Mutating a minibinder against a Streptomyces tauricus carbonic anhydrase

The target is carbonic anhydrase from Streptomyces tauricus, possibly a single domain of it: MPERLPLVLVCADPRVEPAGFLGIGTGEAGVLRNTGGWMDGRVIEDIVYLAVRLGVRTDVAIVHHTQCGTGLLADPAFCRSFADRTRGDDAERAVTDPAATVRRDVEKLLADPLMTSEVLASVSGYVLRLGTGLVETAAEPVAPASR

The starting design is a 91-residue minibinder: SNSSSEYPKATLVLDADGEIVGATLYSEYGIVKYSPFGSDFPFELSKEEKLMVAEIAMSKLEKMIKEDPNNKEYIEDYEIVKKAYEKVKNQ

Here is the predicted structure of the unmutated complex.
């Protein structure tokens, strides 16, 4: 019976502090951060590593937040201002509608063939409203399904 | 008591149907109710606790709106919390 490890994926924005808005204490969850709280191949590799290395299944909470700096990636003028310092194609990582983008990221994780039932116990998606600290569930917890 | 006047923030967690499923409350030293993940331990707020946290959140949002009345996010958040409060009150 494998233990379960809660993991939280959040934006790197220093105003986003999972211990604060989720009330999680030291040692209660793993925290992964990147710009936008964006589910990508690197995050997937980290999840697999933690599950395999520790012999656990993971409960992944993806949190996108309002007023996210990555919203600027949807602005072509902004993207042109540092185009030679990016990998390009950055508009797709823009968190302009956090409820929609977090649902898309939940679906992305569930669809990845590495997310077997031995790796992923569940994934859920949330919106943190940065100005107030209100958290809304955008995608209820769901286990990976073979069907 | 006056301990409620020292709350720095009340944080609510709503499910996809807009029901209150979690809250973070702070008093002088912090009182935290934690529920956002699929915990093995059942974690429920009573009706009275849900009403209290929603009232604190609405009161705080009213002050924030008064200080910044054109802030659409604060106005939206107030309406969300009010709807959640009314759902609990009408149960």

The site centres on the target's strand from Gly133 to Thr137. In the starting design, binder Leu12 and Leu14 pair with this strand through backbone hydrogen bonds. The binder's second helix lies against target Arg129, Thr132 and Leu134, and a binder loop covers a nonpolar patch around target Leu22. All structures and effects on binding here are computed, and none has been measured. The starting design serves as the first lead.

Candidate 1. Leu14Pro is predicted to impair binding severely. Leu14, in the binder's first strand, packs against target Leu134 and hydrogen-bonds with the backbone of target Val135 and Thr137. The mutant has no reliable pose. Proline lacks an amide hydrogen and fits poorly in strands, so it probably disrupts the pairing.

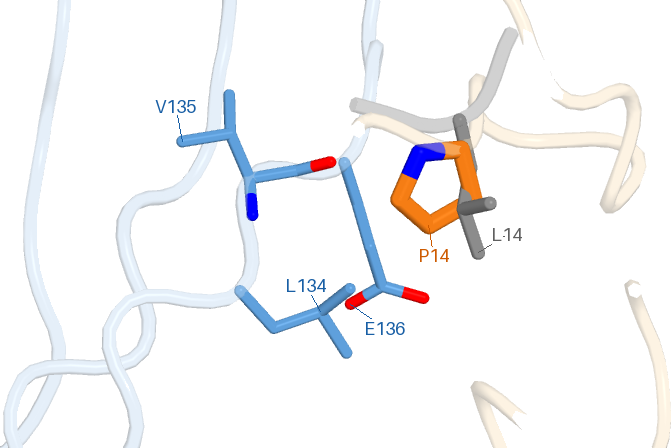
Leu14Pro, laid onto the earlier pose, near target Leu134, Val135 and Glu136, with the old side chain gray, the new one orange and target residues blue. Here and below, any dashes link polar atoms that lie close in one sampled model; only those that persist from model to model count as bonds in the text.

Candidate 2. With Leu12Arg + Tyr26Pro, the modelled interface deteriorates. In the lead, binder Leu12 pairs with target Val135, and loop residue Tyr26 hydrogen-bonds to the backbone of target Gly20. The candidate cannot be placed with confidence. Either a charge in the pairing strand or a proline in the loop could be responsible.

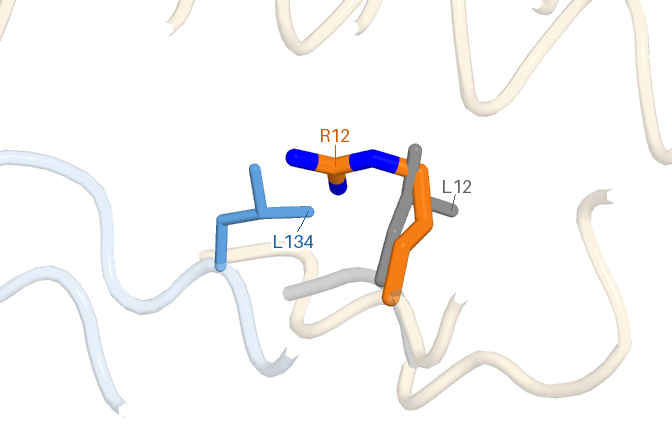
Leu12Arg beside target Leu134.

Candidate 3. Val13Ala + Val32Phe leaves predicted binding about the same. In the binder's strand, alanine only grazes target Val135, against which valine packs. Loop position 32 has no lasting target contact with either side chain. Some packing elsewhere is lost or rearranged at little apparent cost, and the lead stays.

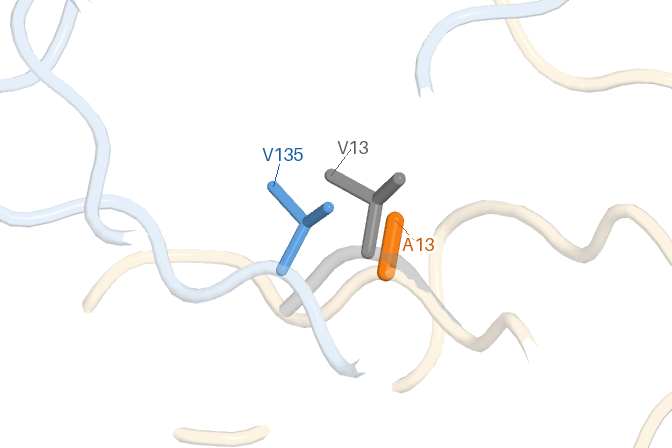
Val13Ala beside target Val135.

Candidate 4. Tyr34Phe makes little difference to the modelled interface. The binder's loop tyrosine rests on target Gly23, and phenylalanine does not keep that contact. This suggests that neither the contact nor the hydroxyl contributes much.

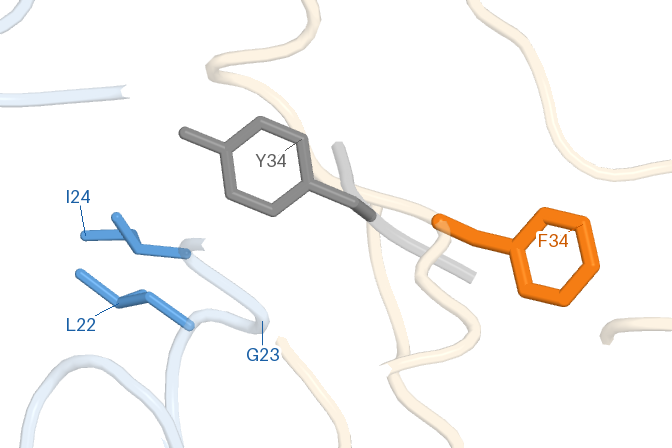
Tyr34Phe near target Leu22, Gly23 and Ile24.

Candidate 5. Asp15His is predicted to impair binding. Binder Asp15 sits just past the pairing strand, close to the like charge of target Glu140. Histidine removes that negative charge, yet no dependable pose emerges. The contacts do not explain the loss.

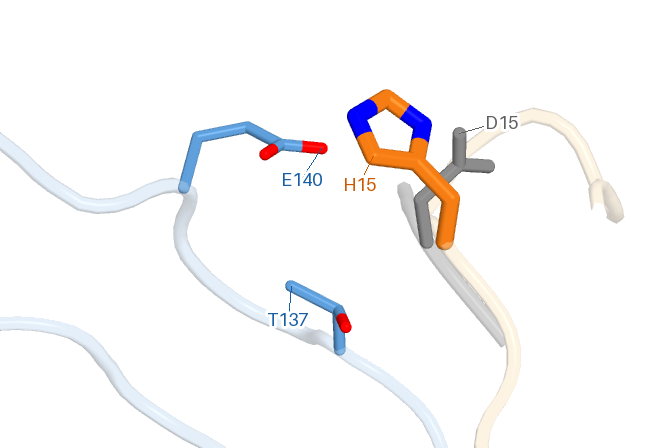
Asp15His near target Thr137 and Glu140.

Candidate 6. Under Phe37Gly, the modelled interface deteriorates sharply. The binder's loop phenylalanine packs against target Val8, Leu22 and Ala61, while the glycine variant has no convincing placement. Removing the ring probably uncovers this nonpolar patch and may also loosen the loop.

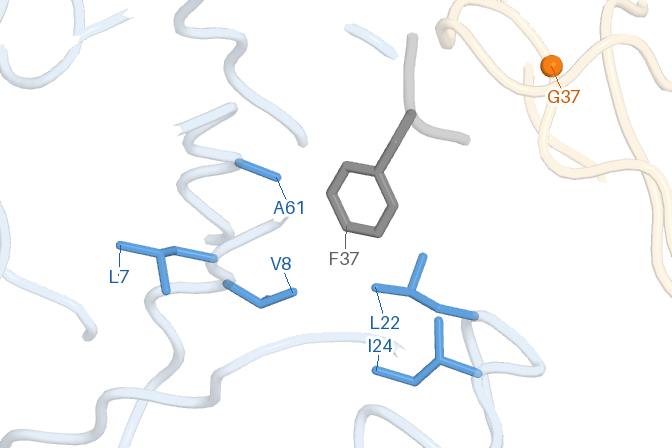
Phe37Gly, laid onto the earlier pose, near target Leu7, Val8, Leu22, Ile24 and Ala61.

Candidate 7. Asp15Glu is also expected to impair binding. Glutamate keeps aspartate's charge on a longer side chain, and the pose again becomes uncertain. Since histidine fares poorly too, repulsion from target Glu140 cannot be the whole explanation. The short aspartate may help shape the binder's loop.

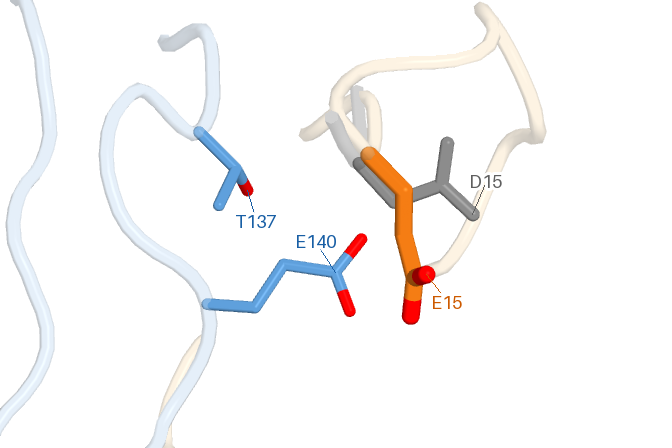
Asp15Glu near target Thr137 and Glu140.

Candidate 8. With Asp77Ser, the modelled interface improves greatly. Asp77, on the binder's second helix, packs against target Arg129, Thr132 and Leu134, forming a salt bridge to Arg129 and a hydrogen bond to Thr132. Serine gives up the salt bridge but keeps the bond and packing with Thr132, and binder Glu73 now packs against Arg129. A smaller, neutral side chain may let the helix settle without burying a charge beside Leu134. This becomes the current lead.

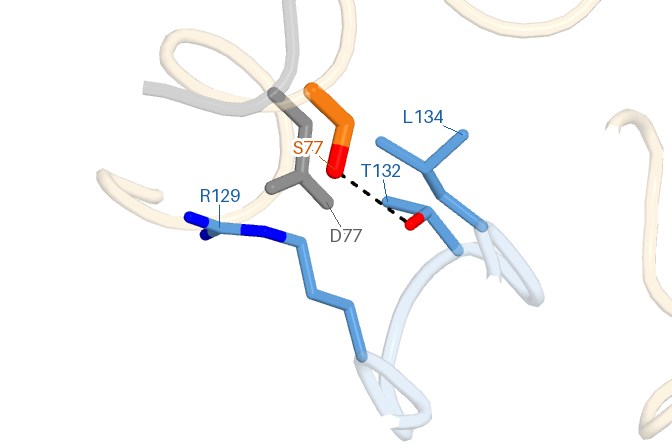
Asp77Ser among target Arg129, Thr132 and Leu134.

Candidate 9. Asp17Asn has no clear effect on predicted binding. Neither side chain at this binder loop position stays in touch with the target. Binder Tyr7 gains contacts with target Arg15 and Glu17, but with no evident benefit, and the mutation is not kept.

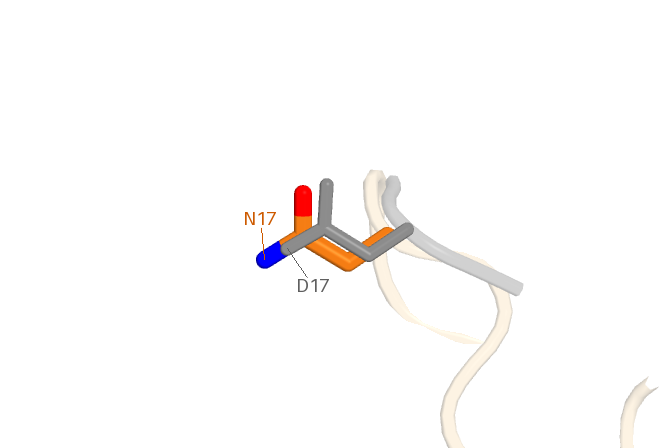
Asp17Asn, with no target residue close enough to draw.

Candidate 10. Pro36Leu + Glu73Asp is predicted to impair binding. In the binder's loop, leucine keeps proline's contacts with target Leu22 and Tyr126 and adds a backbone hydrogen bond to target Ser124. On the helix, Glu73 hydrogen-bonds to target Thr66, Gln67 and the Gly131 backbone and packs against Arg129, whereas aspartate retains only Gln67. Lost reach is a plausible cause, though the two mutations are not tested separately.

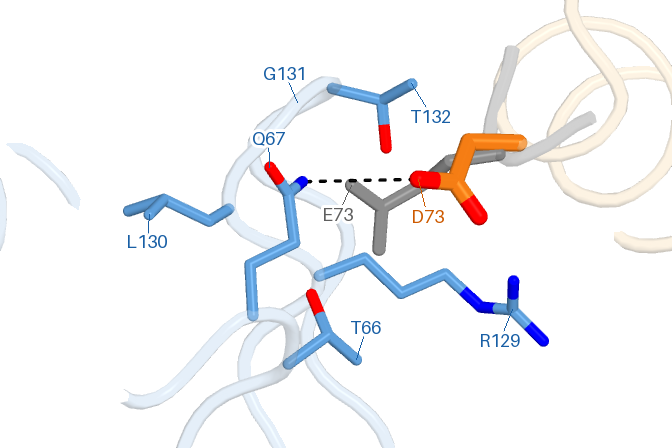
Glu73Asp near target Thr66, Gln67 and Arg129 to Thr132.

Candidate 11. The mutation is Ala10Ile, and the modelled interface improves. Alanine, just before the binder's strand, has no persistent target contact. Isoleucine packs against target Gly133 and Leu134, and its backbone hydrogen-bonds with that of target Thr132. Binder Lys9 also gains a hydrogen bond to the target's Leu130 backbone. Beta-branched residues favor extended chains, so isoleucine may lengthen the pairing. It joins Ser77 in the current lead.

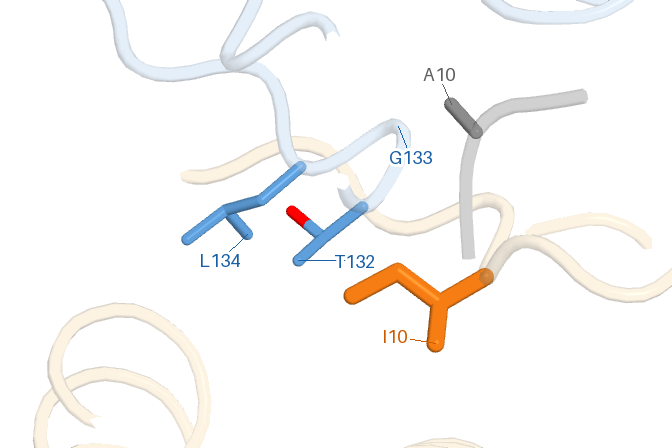
Ala10Ile near target Thr132, Gly133 and Leu134, with the old binder laid onto the new pose.

Candidate 12. Gly38Ser leaves the modelled interface essentially unchanged. The binder's loop glycine only brushes target Pro141, and serine finds no stable partner, so there seems to be little to gain or lose.

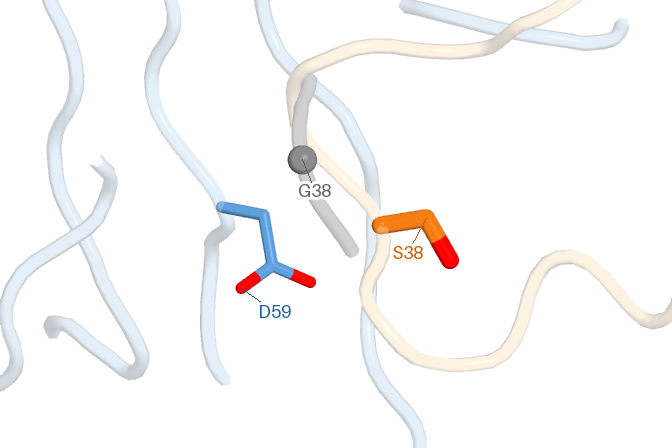
Gly38Ser near target Asp59, with the old binder laid onto the new pose.

Candidate 13. After Glu28Arg, predicted binding holds level. This binder loop position has no sustained target contact before or after, which probably explains why reversing its charge matters so little.

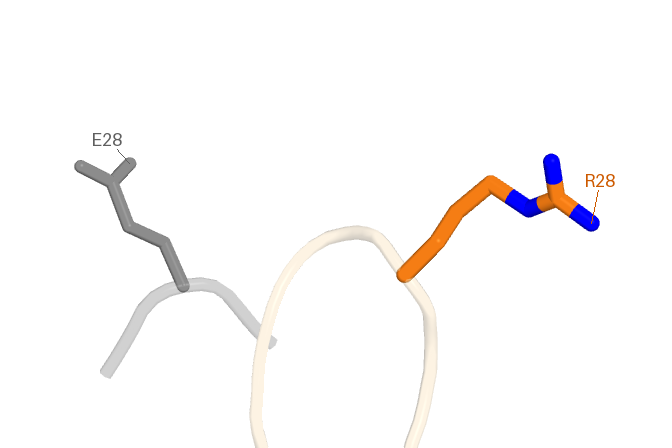
Glu28Arg, with the old binder laid onto the new pose and no target residue close enough to draw.

Candidate 14. Ser77Gln is predicted to impair binding heavily. Glutamine keeps the hydrogen bond to target Thr132, packs against target Arg129 and Leu134, and reaches the Leu130 backbone. However, binder Lys9 and Ile10 lose their hydrogen bonds to Leu130 and Thr132. With serine outperforming both aspartate and glutamine, the position appears to need a small side chain. Extra contacts at one residue can come at the expense of others.

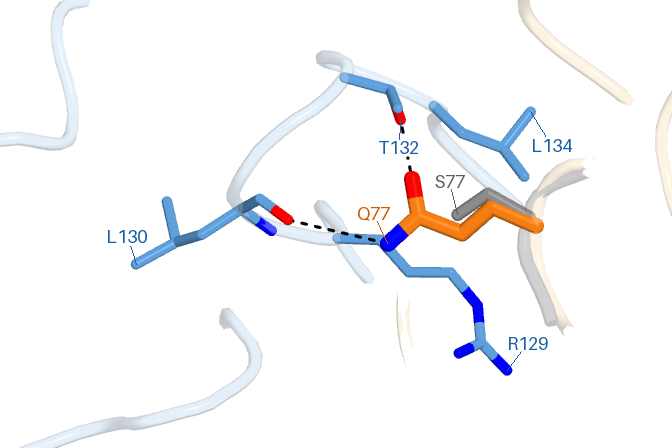
Ser77Gln among target Arg129, Leu130, Thr132 and Leu134.

Candidate 15. Glu28Arg + Gly38Ser is neutral for predicted binding, as each mutation is alone. Binder Arg28 still has no regular contact, and binder Ser38 merely trades a glancing touch on target Pro141 for one on target Glu28. Neither is carried forward.

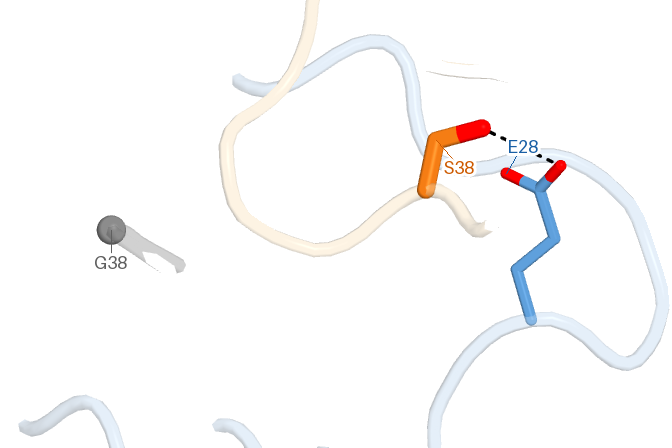
Gly38Ser near target Glu28, with the old binder laid onto the new pose.

Candidate 16. With Ile10Leu, the modelled interface deteriorates. Leucine only skims target Thr132 and Gly133, losing isoleucine's backbone hydrogen bond and packing, and binder Lys9 loses its hold as well. The two side chains are isomers, so shape rather than size probably matters. Like alanine, leucine lacks the beta branch.

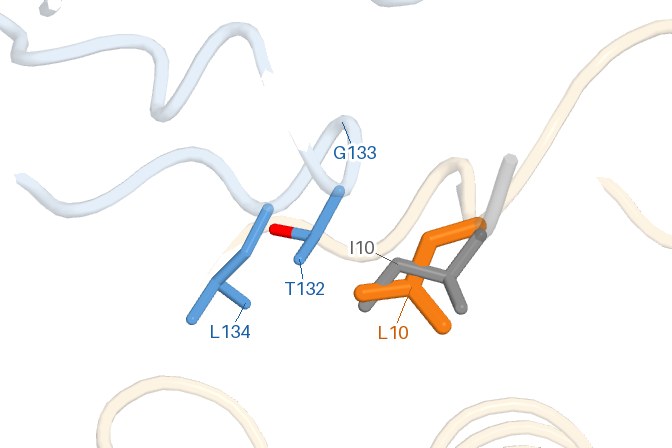
Ile10Leu near target Thr132, Gly133 and Leu134.

Candidate 17. Ile20Pro + Pro42Leu is predicted to improve binding. Binder loop position 20 makes no steady contact either way. At loop position 42, leucine packs against target Tyr126, which proline does not. Elsewhere, binder Thr24 meets target Gly23 and binder Glu73 bonds to the target's Leu130 backbone, while binder Tyr74 leaves target Gly131. The new packing may help, but so may a change in loop shape from either mutation. Both enter the current lead.

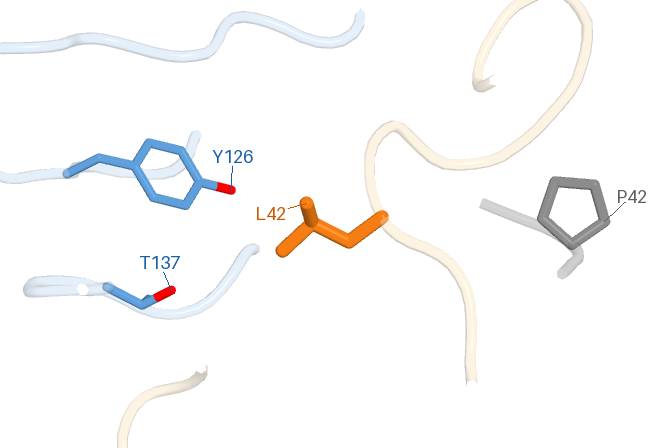
Pro42Leu near target Tyr126 and Thr137, with the old binder laid onto the new pose.

The best design overall carries Ala10Ile + Ile20Pro + Pro42Leu + Asp77Ser. Its interface is modelled with confidence, and its predicted binding is far better than that of the starting design: SNSSSEYPKITLVLDADGEPVGATLYSEYGIVKYSPFGSDFLFELSKEEKLMVAEIAMSKLEKMIKEDPNNKEYIESYEIVKKAYEKVKNQ

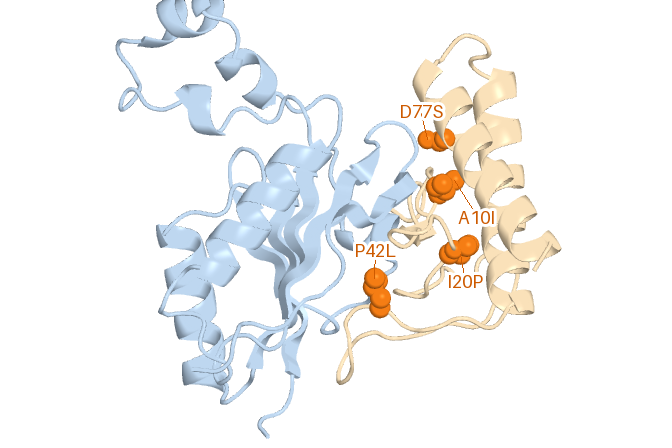
The final complex, with the target pale blue, the binder pale orange and the side chains that differ from the start as orange spheres.

Against this target, the predictions favor a binder that pairs its backbone with the stretch from Thr132 to Thr137. Binder Ile10, Leu12 and Leu14 supply those hydrogen bonds and place nonpolar side chains on target Leu134. Position 10 does best with beta-branched isoleucine, and position 15 with aspartate, despite the nearby target Glu140.

On the binder's helix, the predictions favor a small polar serine at 77, bonded to target Thr132. Beside it, the long Glu73 reaches target Thr66 and Gln67, Glu76 forms a salt bridge with target Arg129, and Ile80 and Val81 cover target Leu134.

The target's patch of Val8, Leu22 and Ala61 appears to want an aromatic ring. Binder Phe37 provides it at the start. In the final model binder Phe41 does, with Leu42 alongside on target Tyr126, while Phe37 lies on target Leu5 and Pro6.

The predictions argue against proline in the pairing strand, stripping the ring from the nonpolar patch, a larger side chain at 77, leucine at 10, and histidine or glutamate at 15. Shortening Glu73 is suspect, though tested only in a pair. The mutations tried at binder positions 17, 28, 34 and 38 offer no predicted gain.